Scientist: The target is the SprT-like domain-containing protein from Candidatus Woykebacteria: MVQINKVYVRFGRTSRTRFGSIRLRSEDNSTLIMVTRMFQNPAFPEEVVDHTLAHELVHYIHGFSSPYPRLHKFPHRGGIIDKEMKDRGMGNLVSYYRKWVNLYAKTL

The starting binder is a nanobody, numbered sequentially along its chain: QVQLVESVGGLVQPGDSLRLSCAASGPVPFIFLMAWFRQVPGKEREFVSHIRITGRIKYADSVEGRFTISRDSAKRTVYLQMNTLAPEDTAAYYCAANTFSLRLSNPLGNPDSWGQGTLVTVSS

The two are predicted to dock like this:
């Protein structure tokens, strides 16, 4: 995948339920990916952090908050994120995250 | 498309220190991790250390406590500080990176880009 604008990745606020976000910045046409500050805690599995980042990068290549052509009107419908991740060889990451998030949700 | 350029290695004595650097260039959205591997001729390439974009770090058991990985995100550069070097550390050291083109089963552990390698020799 080729980067066609500036992309920034940083930790944002602590959120126990929203792990990542992606936003196009109108001031310089850059993309900002944010990850929850909660993930600075090494007790959270690397696979969960990796899934969060990969999820936002799928949005990037689907044209959501990026200069790529917008491929989907509704970027979270129809399992299109999971399909893209699986097509790129991240199927085990998708499966790991689903198992983890089900257990994690019980702790909220 | 990411290009990785390692610093020049060296010849040192047992107990010495050496610092390697690796700079990444190229048009990628971000680098998911940067890593160091090493290879002794006739053996398989082995993991040394990595640092993920989140700042999480991992070391091989054989180097933990002696080697330190760090980075300068603004320069897209990773460093390996190698202390208390022993003849067993003699190897070609390779910088590696993982970008968004991640592949099968890997929860982001396998590099998809490699430097040319740099030789570190610790005299016996």
């Amino acid at each position: 995948m080729v980067q066609i604008n500036k992309v920034y990745v940083r930790f944002g606020r602590t959120s126990r339920t929203r792990f990542g976000s992606i936003r196009l910045r109108s001031e310089d046409n850059s993309t900002l990916i944010m990850v929850t500050r909660m993930f600075q805690n090494p007790a959270f599995p690397e696979e969960v952090v990796d899934h969060t980042l990969a999820h936002e990068l799928v949005h990037y290549i689907h044209g959501f908050s990026s200069p790529y052509p917008r491929l989907h009107k509704f970027p979270h419908r129809g399992g299109i994120i999971d399909k893209e991740m699986k097509d790129r060889g991240m199927g085990n990451l998708v499966s790991y995250y689903r198992k983890w998030v089900n257990l994690y949700a019980k702790t909220l | 498309q990411v290009q990785l350029v390692e610093s020049v290695g060296g010849l040192v004595q047992p107990g010495d220190s050496l610092r390697l650097s690796c700079a990444a260039s190229g048009p990628v959205p971000f680098i998911f991790l940067m890593a160091w591997f090493r290879q002794v001729p006739g053996k398989e390439r082995e993991f040394v250390s990595h640092i993920r974009i989140t700042g999480r770090i991992k070391y091989a058991d054989s180097v933990e406590g002696r080697f330190t990985i760090s980075r300068d995100s603004a320069k897209r550069t990773v460093y390996l500080q190698m202390n208390t070097l022993a003849p067993e550390d003699t190897a070609a050291y390779y910088c590696a990176a993982n970008t968004f083109s991640l592949r099968l089963s890997n929860p982001l552990g396998n590099p998809d880009s490699w430097g040319q390698g740099t030789l570190v020799t610790v005299s016996s």

Colleague: All structures and binding outcomes here are computed predictions, not measurements.

Scientist: The first trial changes binder Val28 to Lys in CDR1, with Pro107 to Asn and Leu108 to Phe in CDR3. Val28 grazes target Gln3, Pro107 grazes Glu47 and Asp50, and Leu108 rests on Asp50. Does this reduce affinity?

Colleague: No, predicted affinity seems steady. Lys28 forms a backbone hydrogen bond with target Gln3, Phe108 adds Met90 and Leu93, and Asn107 has no lasting contact. The additions bring no clear gain, so the parent sequence stays.

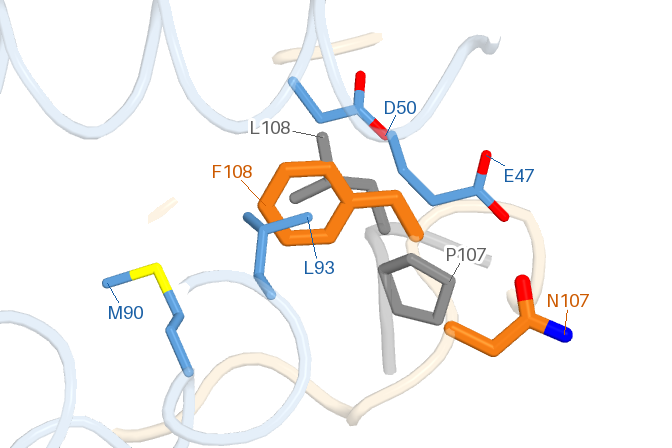
Binder Leu108 to Phe and Pro107 to Asn near target Asp50, Met90 and Leu93, with old side chains gray, new ones orange and target residues blue. Throughout, dashed lines are the polar contacts of just the one model drawn; the text counts only contacts that most of the models share.

Scientist: What follows from binder Pro27 to Val, Ile53 to Asp and Ser105 to Asn? Pro27's backbone bonds to target Gln3, Ile53 lies against Val9, and Ser105 skims Gly89.

Colleague: Predicted binding becomes much weaker, with no reliable placement of the binder. A charge beside nonpolar target Val9 may be costly, but that substitution isn't isolated.

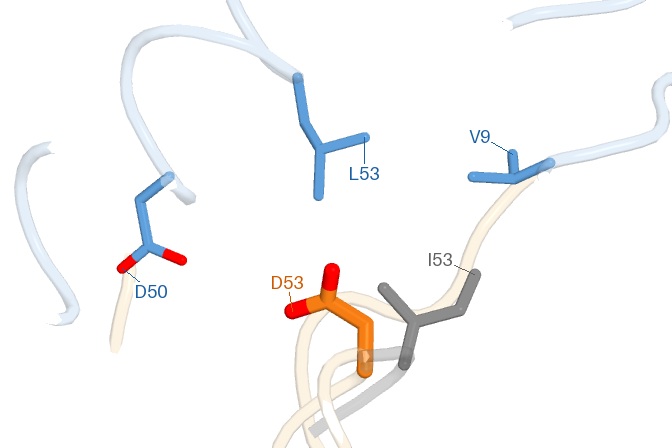
Binder Ile53 to Asp, with target Val9, Asp50 and Leu53.

Scientist: In CDR3, Leu104 brushes target Arg88 and Gly89, Ser105 brushes Gly89, and Pro107 brushes Glu47 and Asp50. With Leu104 to Gly, Ser105 to Leu and Pro107 to Asn, does binding match, exceed or trail the parent sequence's?

Colleague: It is predicted to match. Leu105 settles against target Met90 while the other two lack stable contacts, perhaps an even trade.

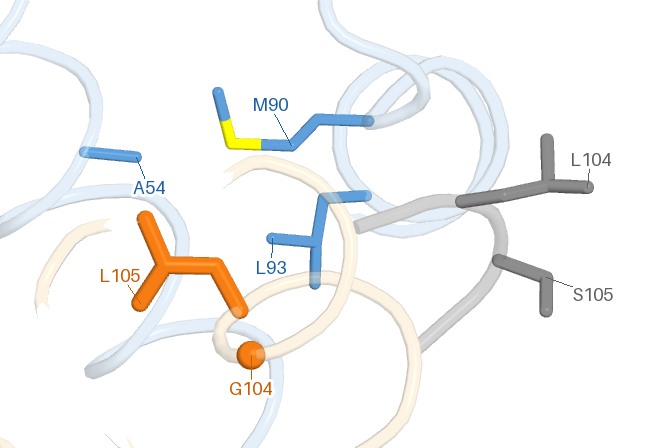
Binder Ser105 to Leu and Leu104 to Gly, overlaid on the new pose near target Met90 and Leu93.

Scientist: Binder Leu102 only skims target Arg88 and Met90. Does Leu102 to Phe reduce affinity?

Colleague: No, modelled affinity seems steady. The ring just grazes target Arg88, probably burying little surface.

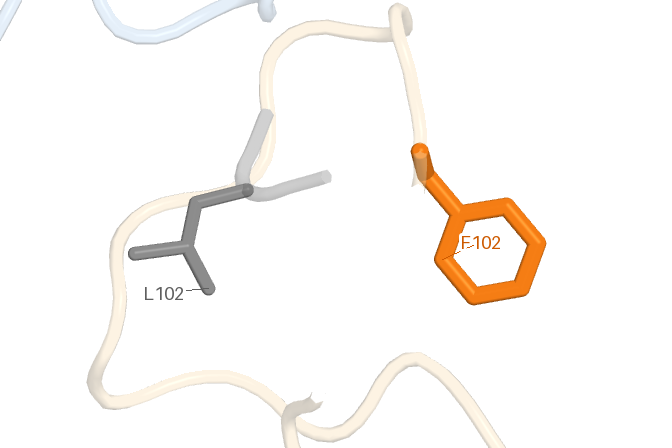
Binder Leu102 to Phe, overlaid on the new pose, with no target residue close enough to draw.

Scientist: What consequence does Leu108 to Pro have, where the binder meets target Asp50?

Colleague: Essentially none is predicted. Pro108 touches target Asp50 and Leu93, and binder Leu102 reaches target Met1. Leucine seems dispensable at 108, and the starting design remains the parent sequence.

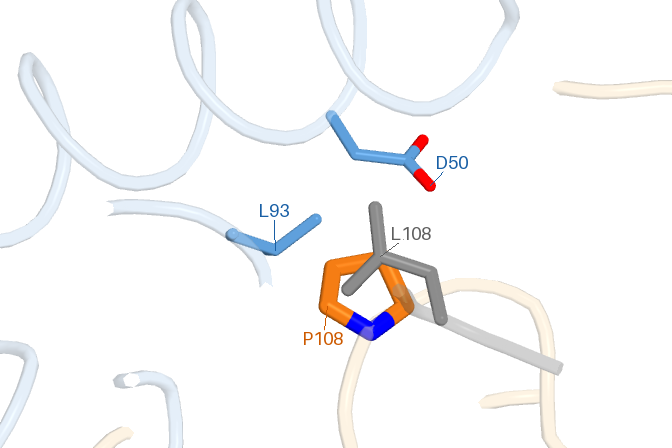
Binder Leu108 to Pro, with target Asp50 and Leu93.

Scientist: In CDR2, Thr54 sits against target Phe11 and Val49. Does Thr54 to Leu retain, exceed or fall short of the parent sequence's binding?

Colleague: It far exceeds it in the predictions and is carried forward. Leu54 contacts target Val9, Arg10, Phe11 and Val35 on the strands, plus helical Leu53. A longer, nonpolar side chain probably fills this largely hydrophobic patch better than small, polar threonine, shielding it from water.

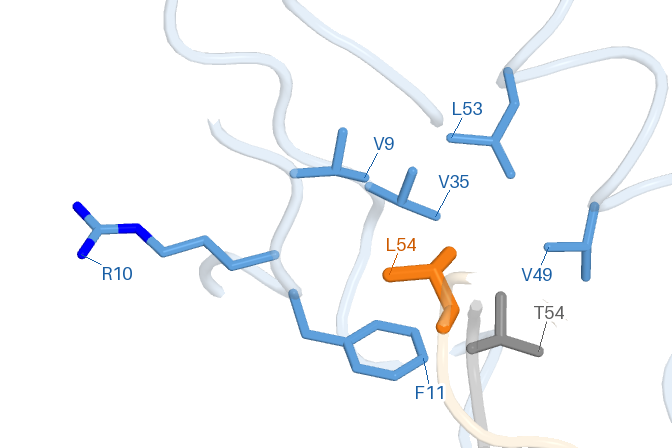
Binder Thr54 to Leu, with target Val9, Arg10, Phe11, Val35 and Leu53.

Scientist: CDR3's Ser101 lightly touches target Arg88. Does Ser101 to Gly reduce affinity?

Colleague: No, computed affinity seems steady. Gly101 skims target Arg88 and Met90. Binder Leu104 gains target Asn92 while binder Leu108 leaves target Asp50, changes that may cancel. The substitution isn't kept.

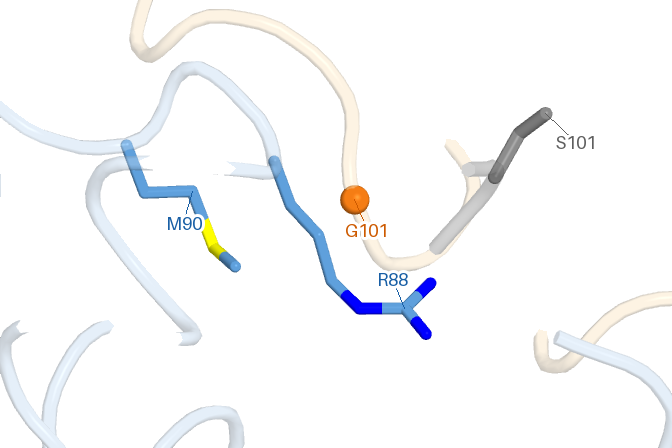
Binder Ser101 to Gly, overlaid on the new pose near target Arg88 and Met90.

Scientist: What happens with binder Ile53 to Thr, Leu54 to Ile and Ser101 to Asn? The old residues meet target Val9, the hydrophobic strand patch and, faintly, Arg88, respectively.

Colleague: Predicted binding becomes weaker. Thr53 and Asn101 keep those partners, but Ile54 holds only target Phe11 and Val35. Isoleucine branches nearer the backbone and may fit less well, though its companions could contribute.

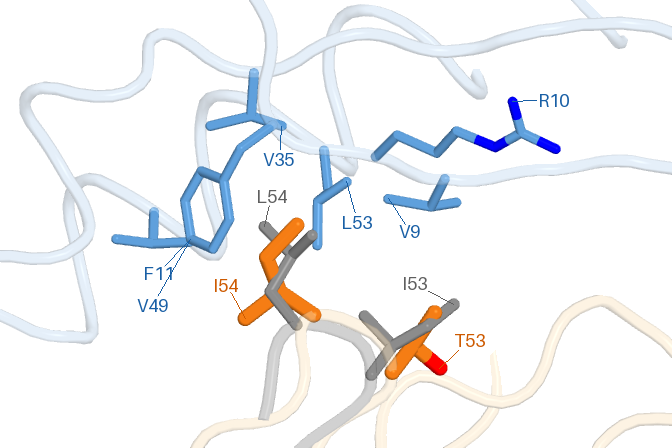
Binder Leu54 to Ile and Ile53 to Thr, with target Val9, Phe11 and Val35.

Scientist: Take binder Ile53 to Val, Ser101 to Gly and Gly109 to Arg. Ile53 contacts target Val9, Ser101 grazes Arg88, and Gly109 has no stable partner. Does binding match, exceed or trail the parent sequence's?

Colleague: It is predicted to exceed it, and all three are kept. Val53 still meets target Val9, Gly101 skims Arg88 and Met90, and Arg109 brushes Glu47. Binder Phe100 gains target Ile61. Better seating of that ring or attraction to Glu47 might help, but no substitution earns the credit alone.

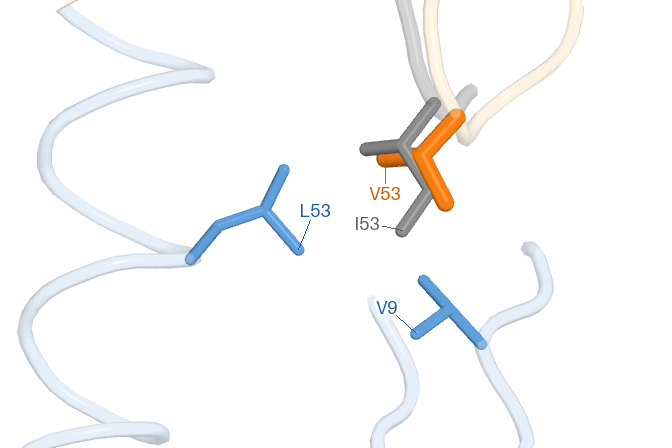
Binder Ile53 to Val, with target Val9 and Leu53.

Scientist: Do binder Pro27 to Lys, Phe30 to Tyr and Arg103 to Phe reduce affinity? Pro27 now grazes target Val2, Phe30 lies on Val7, Val9 and Leu57, and Arg103 skims Arg88 and Gly89.

Colleague: Yes, predicted affinity seems to decrease. Lys27 and Tyr30 keep the same partners and Phe103 meets target Met90, but binder Phe100 loses target Ala54. Tyrosine's hydroxyl may suit its nonpolar surroundings poorly, though the cause is unresolved.

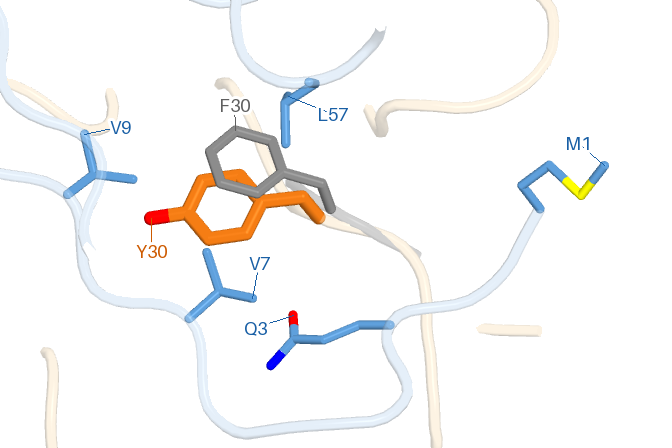
Binder Phe30 to Tyr, with target Val7, Val9 and Leu57.

Scientist: CDR1's Pro29 makes a backbone hydrogen bond to target Gln3. What does Pro29 to Leu do?

Colleague: Modelled binding is about unchanged, so it isn't kept. Leu29 lies against target Val2, Gln3 and Tyr60. However, binder Phe30, Val53 and Phe100 lose target Val7, Val9 and Met1, respectively, possibly offsetting that gain.

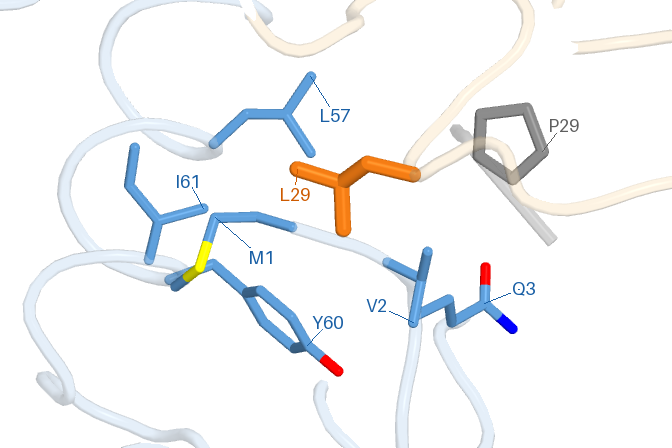
Binder Pro29 to Leu, with target Val2, Gln3 and Tyr60.

Scientist: Consider binder Phe30 to Trp, Phe100 to His and Leu108 to His. Phe30 touches target Val7, Val9 and Leu57; Phe100 touches Met1, Ala54, Leu57, Val58, Ile61, Arg88 and Met90; Leu108 touches Asp50. Does this retain, exceed or fall short of the parent sequence's binding?

Colleague: It falls short in the predictions, and the binder shifts position. Trp30 keeps its partners, but neither histidine holds a stable contact. Smaller, more polar histidine is plausibly a poor substitute in Phe100's hydrophobic site, although this trial cannot separate the effects.

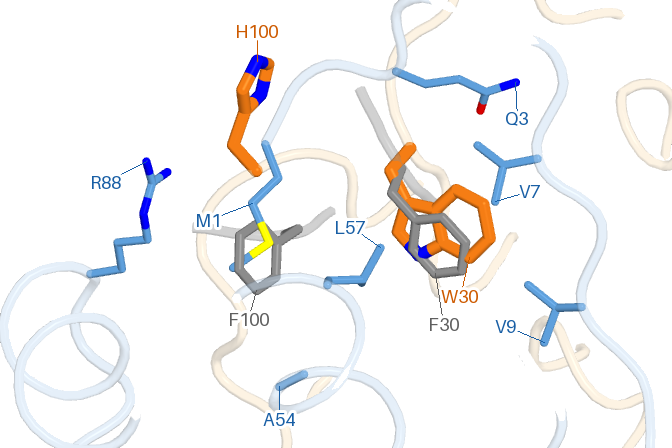
Binder Phe30 to Trp and Phe100 to His, with target Val9, Ala54 and Leu57.

Scientist: Do binder Phe32 to Asn, Val53 to Leu and Phe100 to Asn reduce affinity? Phe32 covers target Leu53, Ala54 and Leu57, Val53 meets Val9, and Phe100 occupies that same hydrophobic site.

Colleague: Yes, predicted affinity drops sharply, and no dependable bound arrangement emerges. Replacing both rings with small polar amides probably strips away the nonpolar packing against the target's helix.

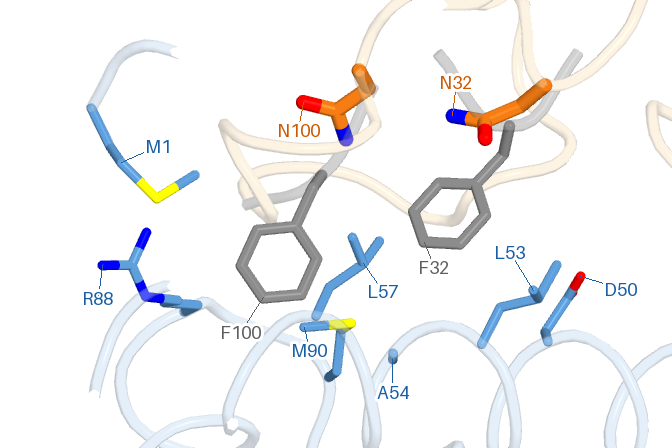
Binder Phe100 to Asn and Phe32 to Asn, with target Leu53, Ala54, Leu57 and Met90.

Scientist: Binder Leu104 just reaches target Gly89. What consequence does Leu104 to Ile have?

Colleague: None of note is predicted. Ile104 also only skims target Gly89, so branching probably matters little in this arrangement. The parent sequence stays.

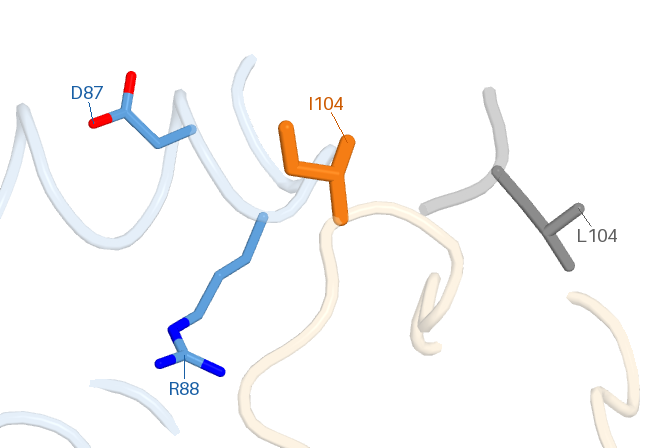
Binder Leu104 to Ile, overlaid on the new pose near target Asp87 and Arg88.

Scientist: Binder Arg52 forms salt bridges with target Glu46 and Asp50, Pro107 has no stable partner, and Leu108 rests on Asp50. With Arg52 to Asn, Pro107 to Met and Leu108 to Lys, does binding match, exceed or trail the parent sequence's?

Colleague: It is expected to trail. Short, neutral Asn52 only grazes target Val49 and Asp50, and Met107 and Lys108 make no lasting contact. The lost salt bridges are a likely cause, apparently outweighing new hydrogen bonds from binder Arg56 to the backbone of target Asn41 and Phe44.

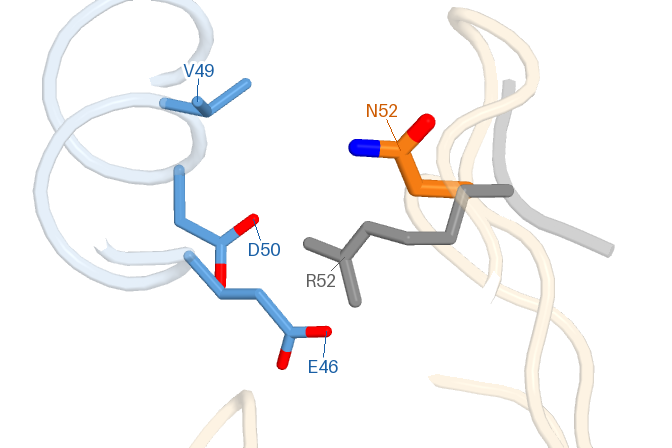
Binder Arg52 to Asn, with target Glu46, Val49 and Asp50.

Scientist: Binder Leu54 covers target Val9, Arg10, Phe11 and Val35. Does Leu54 to Ile alone reduce affinity?

Colleague: Yes, computed affinity seems to decrease. Ile54 keeps target Phe11 and picks up Val49 but loses the rest, leaving the partners threonine had. Since leucine and isoleucine are nonpolar isomers, shape appears to matter as well as hydrophobicity.

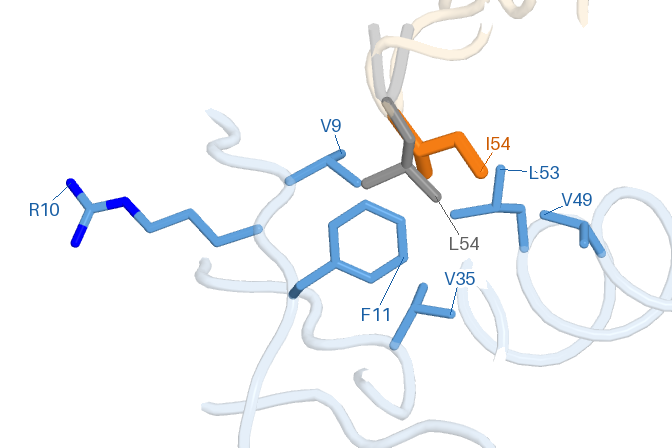
Binder Leu54 to Ile, with target Val9, Arg10, Phe11, Val35 and Val49.

Scientist: What follows from combining binder Pro29 to Leu, Leu104 to Ile and Asp112 to Gly? Pro29 bonds to target Gln3, Leu104 skims Gly89, and CDR3's Asp112 has no stable contact.

Colleague: Predicted binding becomes stronger, making this the parent sequence. Leu29 lies against target Val2, Gln3, Leu57, Tyr60 and Ile61, with backbone hydrogen bonds to Met1 and Gln3. Ile104 meets target Asp50 and Leu93, with a backbone hydrogen bond to Asn92. Neither substitution helps alone. Gly112 still lacks a target partner, so it may let CDR3 settle differently, or the other two may cooperate.

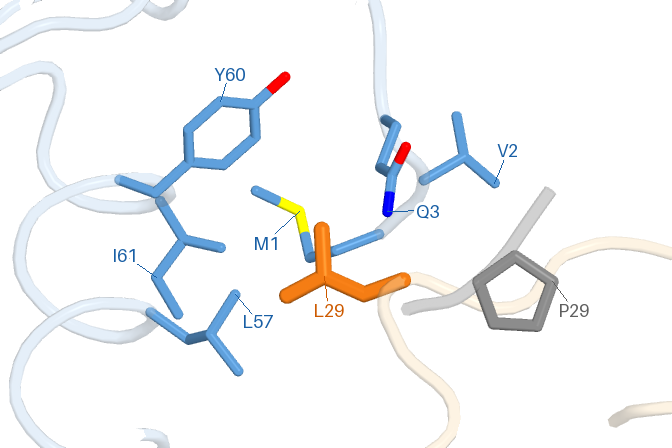
Binder Pro29 to Leu, with target Met1, Val2, Gln3, Leu57, Tyr60 and Ile61.

Scientist: Given those contacts with target Asp50, Asn92 and Leu93, does binder Ile104 to Asn retain, exceed or fall short of the parent sequence's binding?

Colleague: It is predicted to retain it, although Asn104 has no persistent contact. The contacts don't explain this, and Ile104 may contribute less than they suggest. The substitution isn't kept.

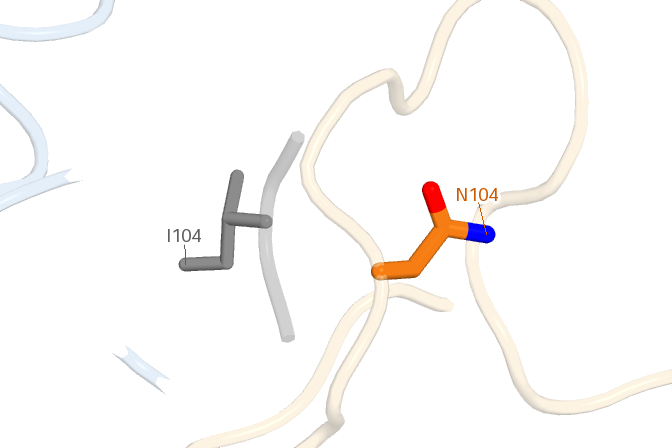
Binder Ile104 to Asn, overlaid on the new pose, with no target residue close enough to draw.

Scientist: Which design is best overall?

Colleague: The one carrying Pro29 to Leu, Ile53 to Val, Thr54 to Leu, Ser101 to Gly, Leu104 to Ile, Gly109 to Arg and Asp112 to Gly. Its interface is confidently modelled, and its predicted binding is far better than the starting design's: QVQLVESVGGLVQPGDSLRLSCAASGPVLFIFLMAWFRQVPGKEREFVSHIRVLGRIKYADSVEGRFTISRDSAKRTVYLQMNTLAPEDTAAYYCAANTFGLRISNPLRNPGSWGQGTLVTVSS

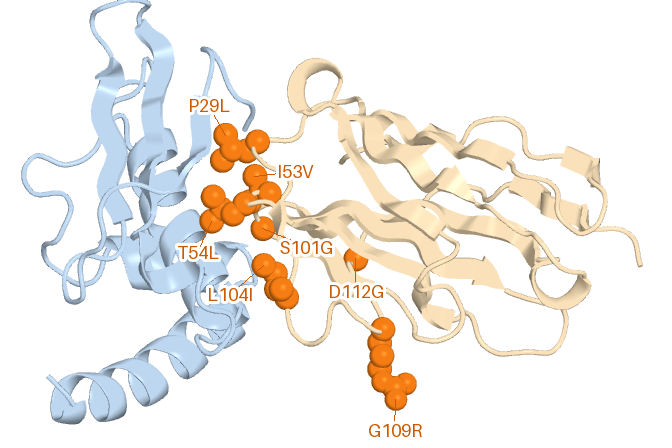
The whole final complex, with the target pale blue, the binder pale orange and side chains differing from the start as orange spheres.

Scientist: What does this target want from a binder?

Colleague: The predictions favor a well-fitted hydrophobic core with arginines beside it. Leucine at binder position 54, against the target's strands, is the clearest single gain. Binder Phe30, Phe32 and Phe100 cover the nonpolar surface around target Leu57. Binder Leu29 extends that cover toward the target's N-terminus, though it accompanies a gain only in combination. Binder Arg52 pairs with target Glu46 and Asp50, while binder Arg56 engages target Glu46 and the backbone of Phe39 and Gln40.

The predictions disfavor threonine or isoleucine at binder position 54. Judging only from combined substitutions, they also discourage polar replacements for the core phenylalanines, aspartate at 53 and loss of Arg52. Binder positions 102, 104 and 108 tolerate some variety, and extra contacts there need not improve predicted binding.